# Nanobody variants against a RelE/ParE family toxin

The target is a type II toxin-antitoxin system RelE/ParE family toxin from Pseudomonadota.

Target sequence: MYEVVATPAFKLCLDRLICFLKTKYSPRKAQAIKSKIKKKLATNLPENPHIAPISNRLIELGIKDFRQYPVDKHNMVFYRINEDKKQLVLLAVMDSRQNIQKLLLEVMLLS

Starting nanobody, numbered sequentially along the chain: QVQLQESGGGLVQPGGSLRLSCAASGFTIKDNGMYWVRQAPEKGLEWVSTIGVSPGTTYYKESVKGRFTVSRDNAKNTLYLQMNSLKPEDAAQYYCATLILGPNGGLKYYRGQGTQVTVSS

In silico complex, binder last:
Amino acid sequence: MYEVVATPAFKLCLDRLICFLKTKYSPRKAQAIKSKIKKKLATNLPENPHIAPISNRLIELGIKDFRQYPVDKHNMVFYRINEDKKQLVLLAVMDSRQNIQKLLLEVMLLS
Amino acid sequence: QVQLQESGGGLVQPGGSLRLSCAASGFTIKDNGMYWVRQAPEKGLEWVSTIGVSPGTTYYKESVKGRFTVSRDNAKNTLYLQMNSLKPEDAAQYYCATLILGPNGGLKYYRGQGTQVTVSS
């Protein structure tokens, strides 16, 4: 069974997404979406960690072996499998229409 | 260990040119996206340019397009920023940076100490 490990970048991305959802919809709906994301990452994904494909979006930055996992129609999680440690390392979460390269720039390089 | 060291900053007049260098050690720049960012006094960090792993893949902040050119020498493990037609608003501390896969499987951010660019008459 794989341990789920959230990086600082993932936590920042999640906070940004939840703030956006609170503004666009409501605090209640934002919390429901947050809970669904956390549940899938804690249960569904560790049971079948190779289910998601490798993300080609990150390769141009030399960021290899990260997978993109659609949590629902609108939300996507990026993660890597560390087989040696049996860990799922969470990199980012975003609306599936956003640009992951721009998001990483904003949360990791410019903050 | 990963290290980045910028050089080539200095004082120039408006319209002048400078070439910044970023010597990298502890990793191979050909396998990583590399970034130039800058910070003017009392302002936040600002993205300037990106060079990707594929040849010719470069990106620029709109205000520097046509004036700045990012490049690298993979054999010397060195990143460059050629800055032409410099303006007073380009004055800042310039840093190179990268994101590298860490030993725990997450990404780590690395940035050098920077080099100062001053533009004044």

All structures and outcomes here are computed predictions, and none has been confirmed by experiment.

## Gly105 to Asp

In the starting nanobody, our first template, Gly105 of CDR3 only grazes the target's Phe66, Arg80 and Val89. Given Asp here, the binder is predicted to bind more readily, and this variant becomes the template.

Asp105 forms a salt bridge with the target's Arg80, hydrogen bonds to Asn82, and rests against both and Val89. A short acidic side chain probably supplies the partner that these polar groups lacked.

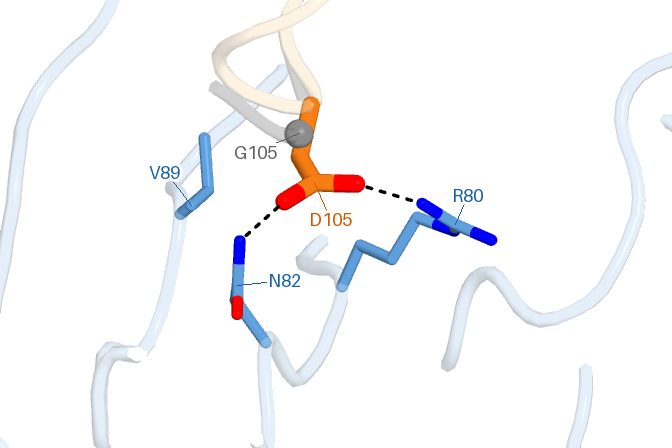
Gly105 to Asp beside target Arg80, Asn82 and Val89, with the old residue gray, the new one orange and the target's residues blue. Each close-up shows one of several predicted models, with close polar atoms joined by dashes; a bond that most other predictions lack is treated as absent in the text.

## Tyr35 to Pro

Tyr35 in CDR1 lies against the target's Leu61, Leu105 and Leu109. If it becomes Pro, the binder is expected to bind far less strongly, so the template keeps Tyr.

The model cannot place this variant reliably, leaving no contacts to interpret. Proline restricts the backbone and lacks an amide hydrogen, so it may disturb the nanobody's own fold.

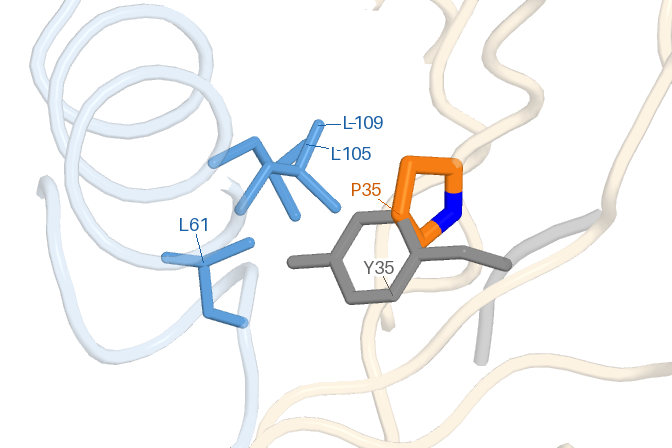
Tyr35 to Pro, with target Leu61, Leu105 and Leu109.

## Val53 to Leu

Val53 in CDR2 touches the target's Glu60 and hydrogen bonds to it through the backbone. Once Leu is introduced, the predicted interaction persists at about the same strength, and Val stays.

Leu53 keeps the bond between the backbones, loses the other bond to Glu60, and reaches the target's Leu61 and Gly62. The binder's Leu99 also meets target Ile63. These gains and losses may cancel.

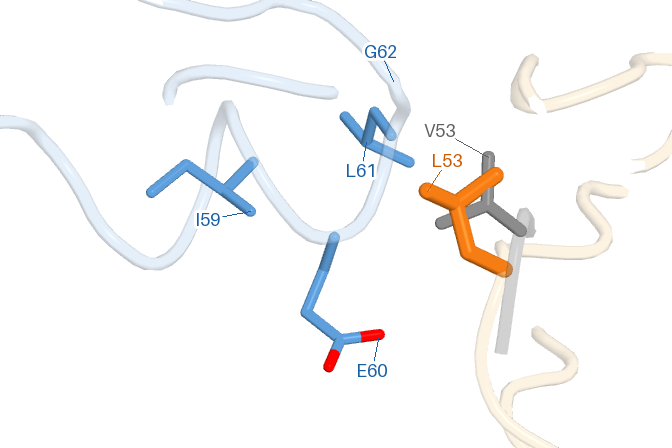
Val53 to Leu, with target Ile59, Glu60, Leu61 and Gly62.

## Asp105 to Glu

The template's Asp105 engages the target's Arg80, Asn82 and Val89. Following mutation to Glu, predicted binding is weaker, and Asp is retained.

Glu105 only brushes Arg80, without the salt bridge or the bond to Asn82. Elsewhere, the binder's Tyr35 leaves target Leu61, and framework Val37 and Leu45 leave target Leu110. Since the charge is unchanged, the extra methylene probably spoils the fit.

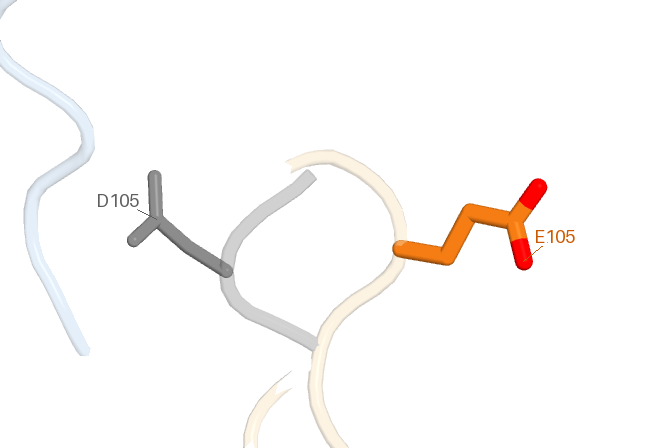
Asp105 to Glu, with the template overlaid on the variant's pose.

## Leu107 to Ile

Leu107 in CDR3 nestles among the target's Ile63, Leu91 and Met108. With Ile, the modelled complex seems more loosely bound, so Leu stays.

Ile107 keeps Ile63 and Leu91 but loses Met108, and a hydrogen bond gained between binder Asn104 and target Lys85 does not compensate. Ile branches closer to the backbone, a shape that probably fits this hydrophobic patch less well.

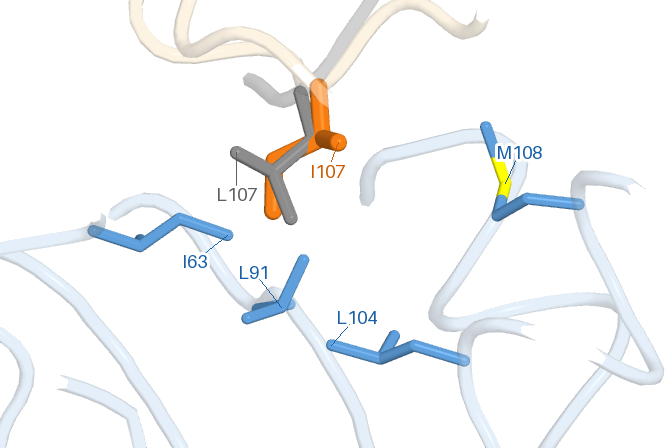
Leu107 to Ile, with target Ile63, Leu91, Leu104 and Met108.

## Gly33 to His

Gly33 in CDR1 hydrogen bonds to the target's Leu61, backbone to backbone. The model says His greatly weakens the interface, and the template is unchanged.

No dependable binding arrangement emerges. A plausible explanation is that the backbones approach too closely here to leave room for a ring.

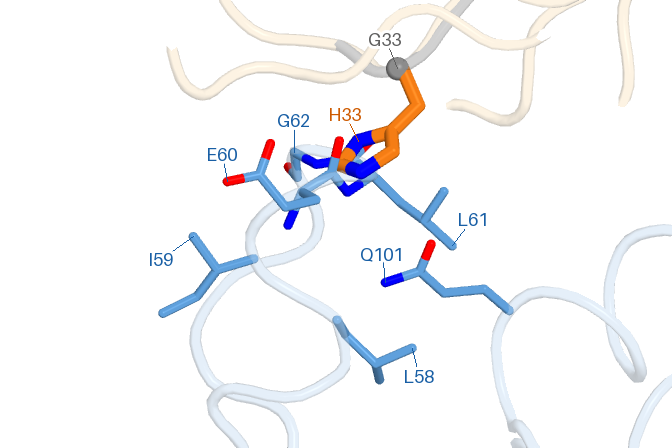
Gly33 to His overlaid on the template's pose, with target Leu58 through Gly62 and Gln101.

## Val53 to Tyr

The template's Val53 holds the target's Glu60 through packing and backbone hydrogen bonds. Carrying Tyr instead, the binder is predicted to bind less readily, so Val remains.

Tyr53 lies against the target's Ile59 and Gly62, and both it and neighbouring Ser54 lose their bonds to Glu60. Other contacts rearrange too. The large ring probably displaces the loop, breaking the backbone pairing that Leu preserved.

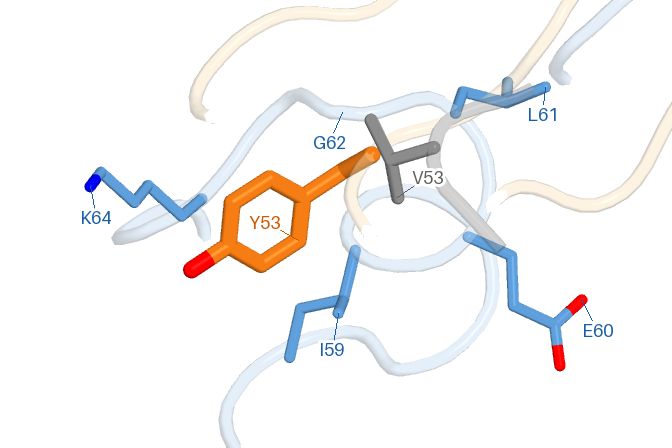
Val53 to Tyr, with target Ile59 through Gly62 and Lys64.

## Tyr109 to Ala

The binder's Tyr109, in CDR3, contacts the target's Met108 and Leu109 and hydrogen bonds to the latter's backbone. If it is trimmed to Ala, the binder is expected to bind more strongly. This variant becomes the template, also carrying Asp105.

Ala109 touches only Met108, so the contacts do not explain the gain. Perhaps the bulky ring hindered the fit of surrounding residues.

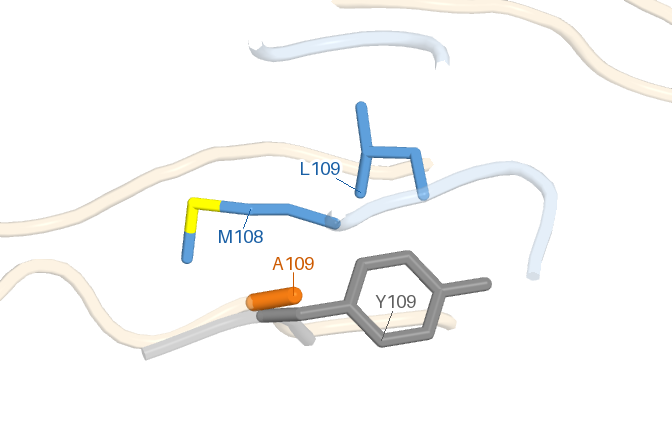
Tyr109 to Ala, with target Met108 and Leu109.

## Leu107 to Phe

In this template, Leu107 contacts the target's Ile63, Phe66, Leu91 and Met108. Once Phe is introduced, the computed interaction weakens sharply, and Leu is kept.

Phe107 touches the same residues, but the binder's Tyr35 and Leu99 lose target Leu109, while its Val37 gains that leucine and Thr50 reaches target Gln101. The ring may wedge the surfaces out of their preferred fit. Keeping local contacts does not guarantee that a larger side chain is accommodated.

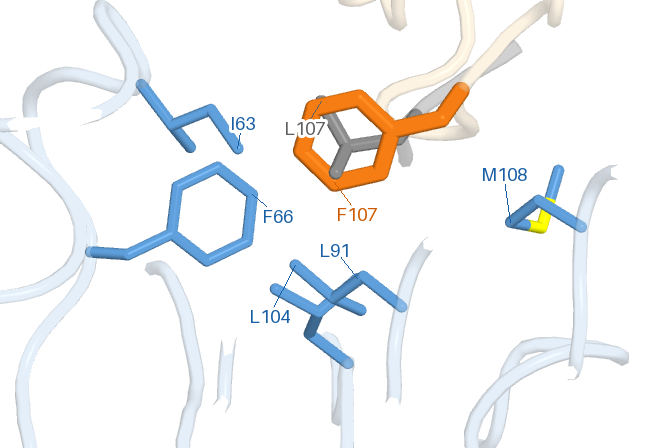
Leu107 to Phe, with target Ile63, Phe66, Leu91, Leu104 and Met108.

## Asp31 to Asn

Asp31 in CDR1 makes only glancing contact with the target's Leu61 and Gly62. Following mutation to Asn, the binder is predicted to bind about as strongly as before, and Asp stays.

Asn31 skims the same residues. The negative charge, which has no evident partner, seems to matter little.

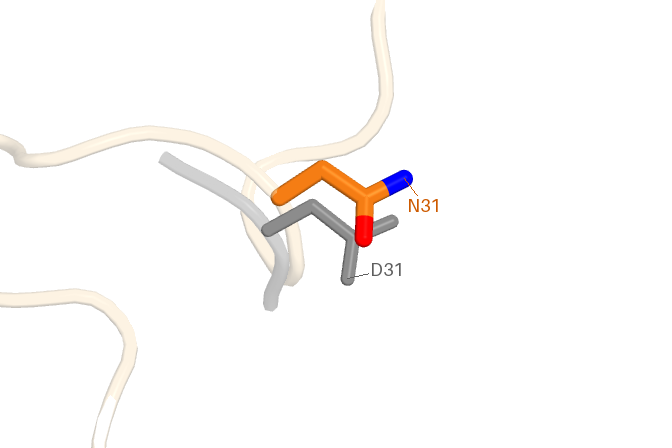
Asp31 to Asn on the binder.

## Thr57 to Arg

Thr57 in CDR2 touches the target's Glu60 and hydrogen bonds to it. With Arg, the modelled complex seems about as tightly bound, so the template keeps Thr.

The arginine rests against Glu60 with neither a hydrogen bond nor a salt bridge, so opposite charges need not pair just because they are close. Added packing, of binder Asp105 against target Arg80 and binder Ala109 against target Leu109, may offset the lost bond.

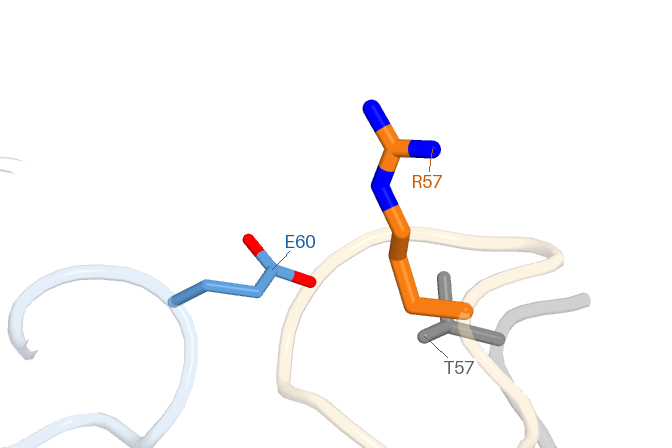
Thr57 to Arg, with target Glu60.

## Tyr35 to Val

The binder's Tyr35 spans the target's Leu61, Leu105 and Leu109. The model says Val leaves the interface about as strong, and Tyr stays.

Val35 keeps Leu105 and Leu109. The binder's Leu99 gains target Leu104 and Leu105, while its Trp47 loses Leu105. A smaller hydrophobic residue apparently suffices, suggesting that proline's problem is its backbone more than the missing ring.

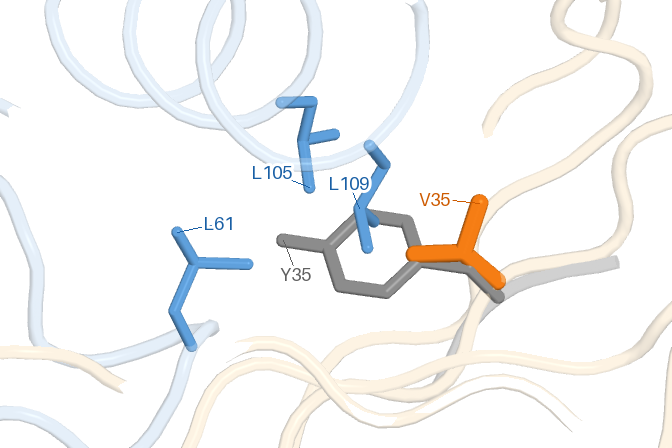
Tyr35 to Val, with target Leu61, Leu105 and Leu109.

## Asp31 to Tyr

The binder's Asp31 sits just within reach of the target's Leu61 and Gly62. Bearing Tyr here, the binder is predicted to bind much as before, and the mutation is not carried forward.

Tyr31 merely grazes Gly62, although binder Ala109 picks up target Leu109. The ring probably finds too little surface to bury.

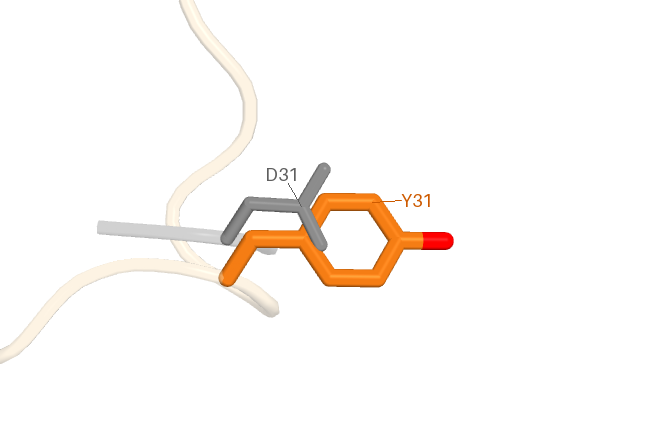
Asp31 to Tyr on the binder.

## Gly33 to Tyr

The binder's Gly33 pairs its backbone with that of target Leu61. If it becomes Tyr, binding is expected to be far weaker, so Gly remains.

Tyr33 presses on the target's Leu61 and Gly62, and the nanobody shifts position. Although new contacts form, the backbone pairings at binder positions 33 and 53 both disappear. Together with His, this suggests that bulk here prevents a close approach.

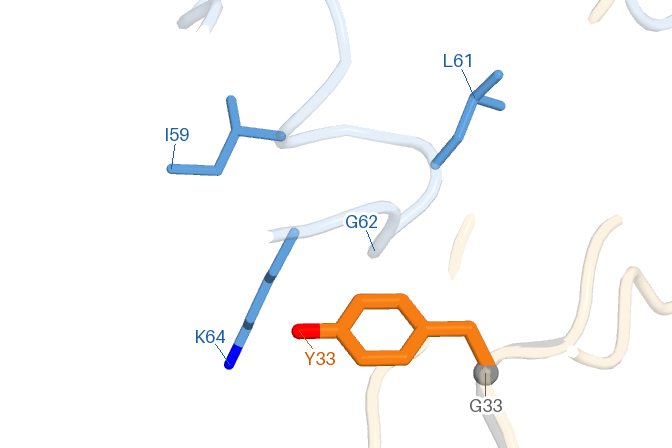
Gly33 to Tyr, with the template overlaid on the variant's pose beside target Ile59, Leu61, Gly62 and Lys64.

## Asp31 to Gln

The template's Asp31 lightly brushes target Leu61 and Gly62. Once Gln is introduced, the predicted interaction is essentially unaltered, and Asp stays.

Gln31 has only faint contact with Gly62. With Asn, Tyr and Gln all tolerated, this position seems peripheral.

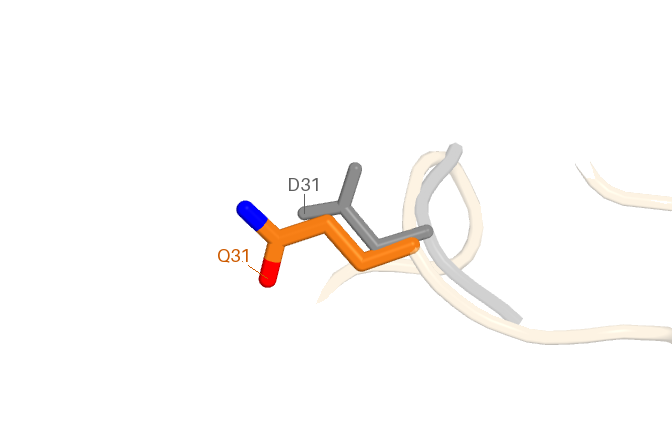
Asp31 to Gln on the binder.

## Gly52 to His

Gly52 in CDR2 scarcely reaches the target's Glu60. Following mutation to His, the binder is predicted to bind more strongly, and His52 joins Asp105 and Ala109 in the template.

His52 lies against Glu60 and hydrogen bonds to target Gln101. The binder's Val53 gains target Leu61 and keeps its backbone pairing with Glu60, although the other bonds from Val53 and Ser54 to Glu60 are lost. Unlike Gly33, this glycine apparently borders space that a side chain can usefully fill.

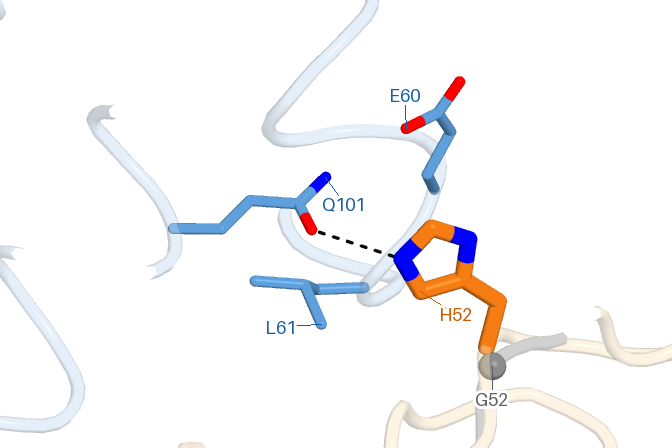
Gly52 to His, with target Glu60, Leu61 and Gln101.

## His52 to Lys

The template's His52 touches target Glu60 and bonds to Gln101. With Lys, the modelled complex seems about as tightly bound, so His is retained.

Lys52 preserves both interactions and adds a salt bridge to Glu60, but it also approaches the target's positively charged Arg57. Repulsion may cancel the new attraction.

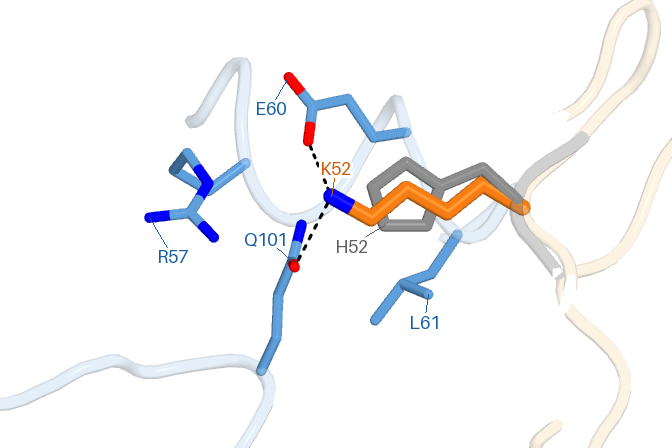
His52 to Lys, with target Arg57, Glu60, Leu61 and Gln101.

## Val53 to His

The binder's Val53 now contacts target Glu60 and Leu61 while pairing with the Glu60 backbone. The model says His leaves the strength of the interface roughly intact, and Val stays.

His53 keeps that pairing and touches the target's Leu61 and Gly62, while binder Ser54 gains a backbone bond to Glu60. Across Leu, Tyr and His, the outcome seems to depend on whether the pairing survives.

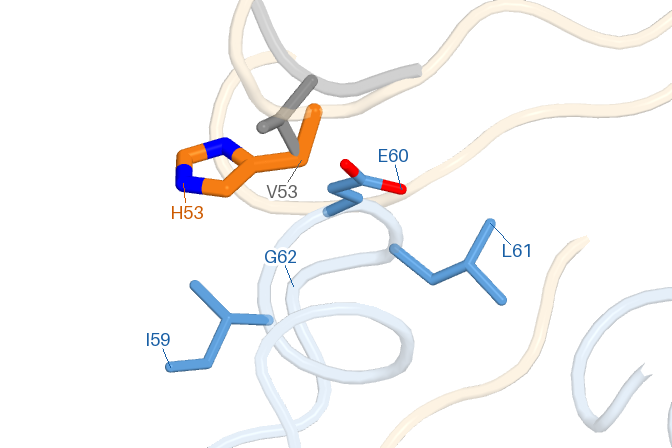
Val53 to His, with target Ile59, Glu60, Leu61 and Gly62.

## What this target wants from a binder

The best design combines Gly52 to His, Gly105 to Asp and Tyr109 to Ala. It is predicted to bind far better than the starting nanobody, with a confidently modelled interface.

Final sequence: QVQLQESGGGLVQPGGSLRLSCAASGFTIKDNGMYWVRQAPEKGLEWVSTIHVSPGTTYYKESVKGRFTVSRDNAKNTLYLQMNSLKPEDAAQYYCATLILGPNDGLKAYRGQGTQVTVSS

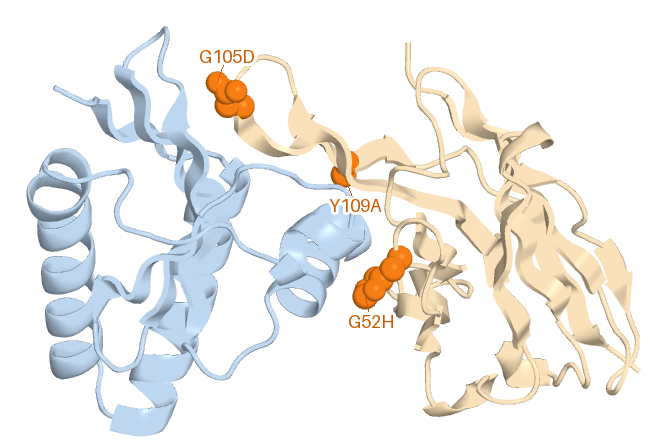
The final complex, with the target pale blue, the binder pale orange and side chains that differ from the start as orange spheres.

The predictions favor hydrophobic cover for the target's Ile63, Leu91, Leu105 and Met108 through Leu110. The binder supplies this mainly through Tyr35, Leu99 and Leu107, supported by framework Val37, Leu45 and Trp47. Position 107 prefers Leu to Ile and especially Phe, position 35 accepts Val but not Pro, and position 109 does better with Ala than Tyr.

They also favor well-placed polar groups: a short acid at binder position 105 for target Arg80 and Asn82, and His or Lys at 52 for target Glu60 and Gln101. The longer Glu at 105 is disfavored, while the mutations tried at 31 and 57 make little difference.

Finally, the predictions favor backbone pairing of binder positions 33 and 53 with target Leu61 and Glu60. That means keeping Gly at 33 and Val, Leu or His at 53, and avoiding rings at 33 and Tyr at 53.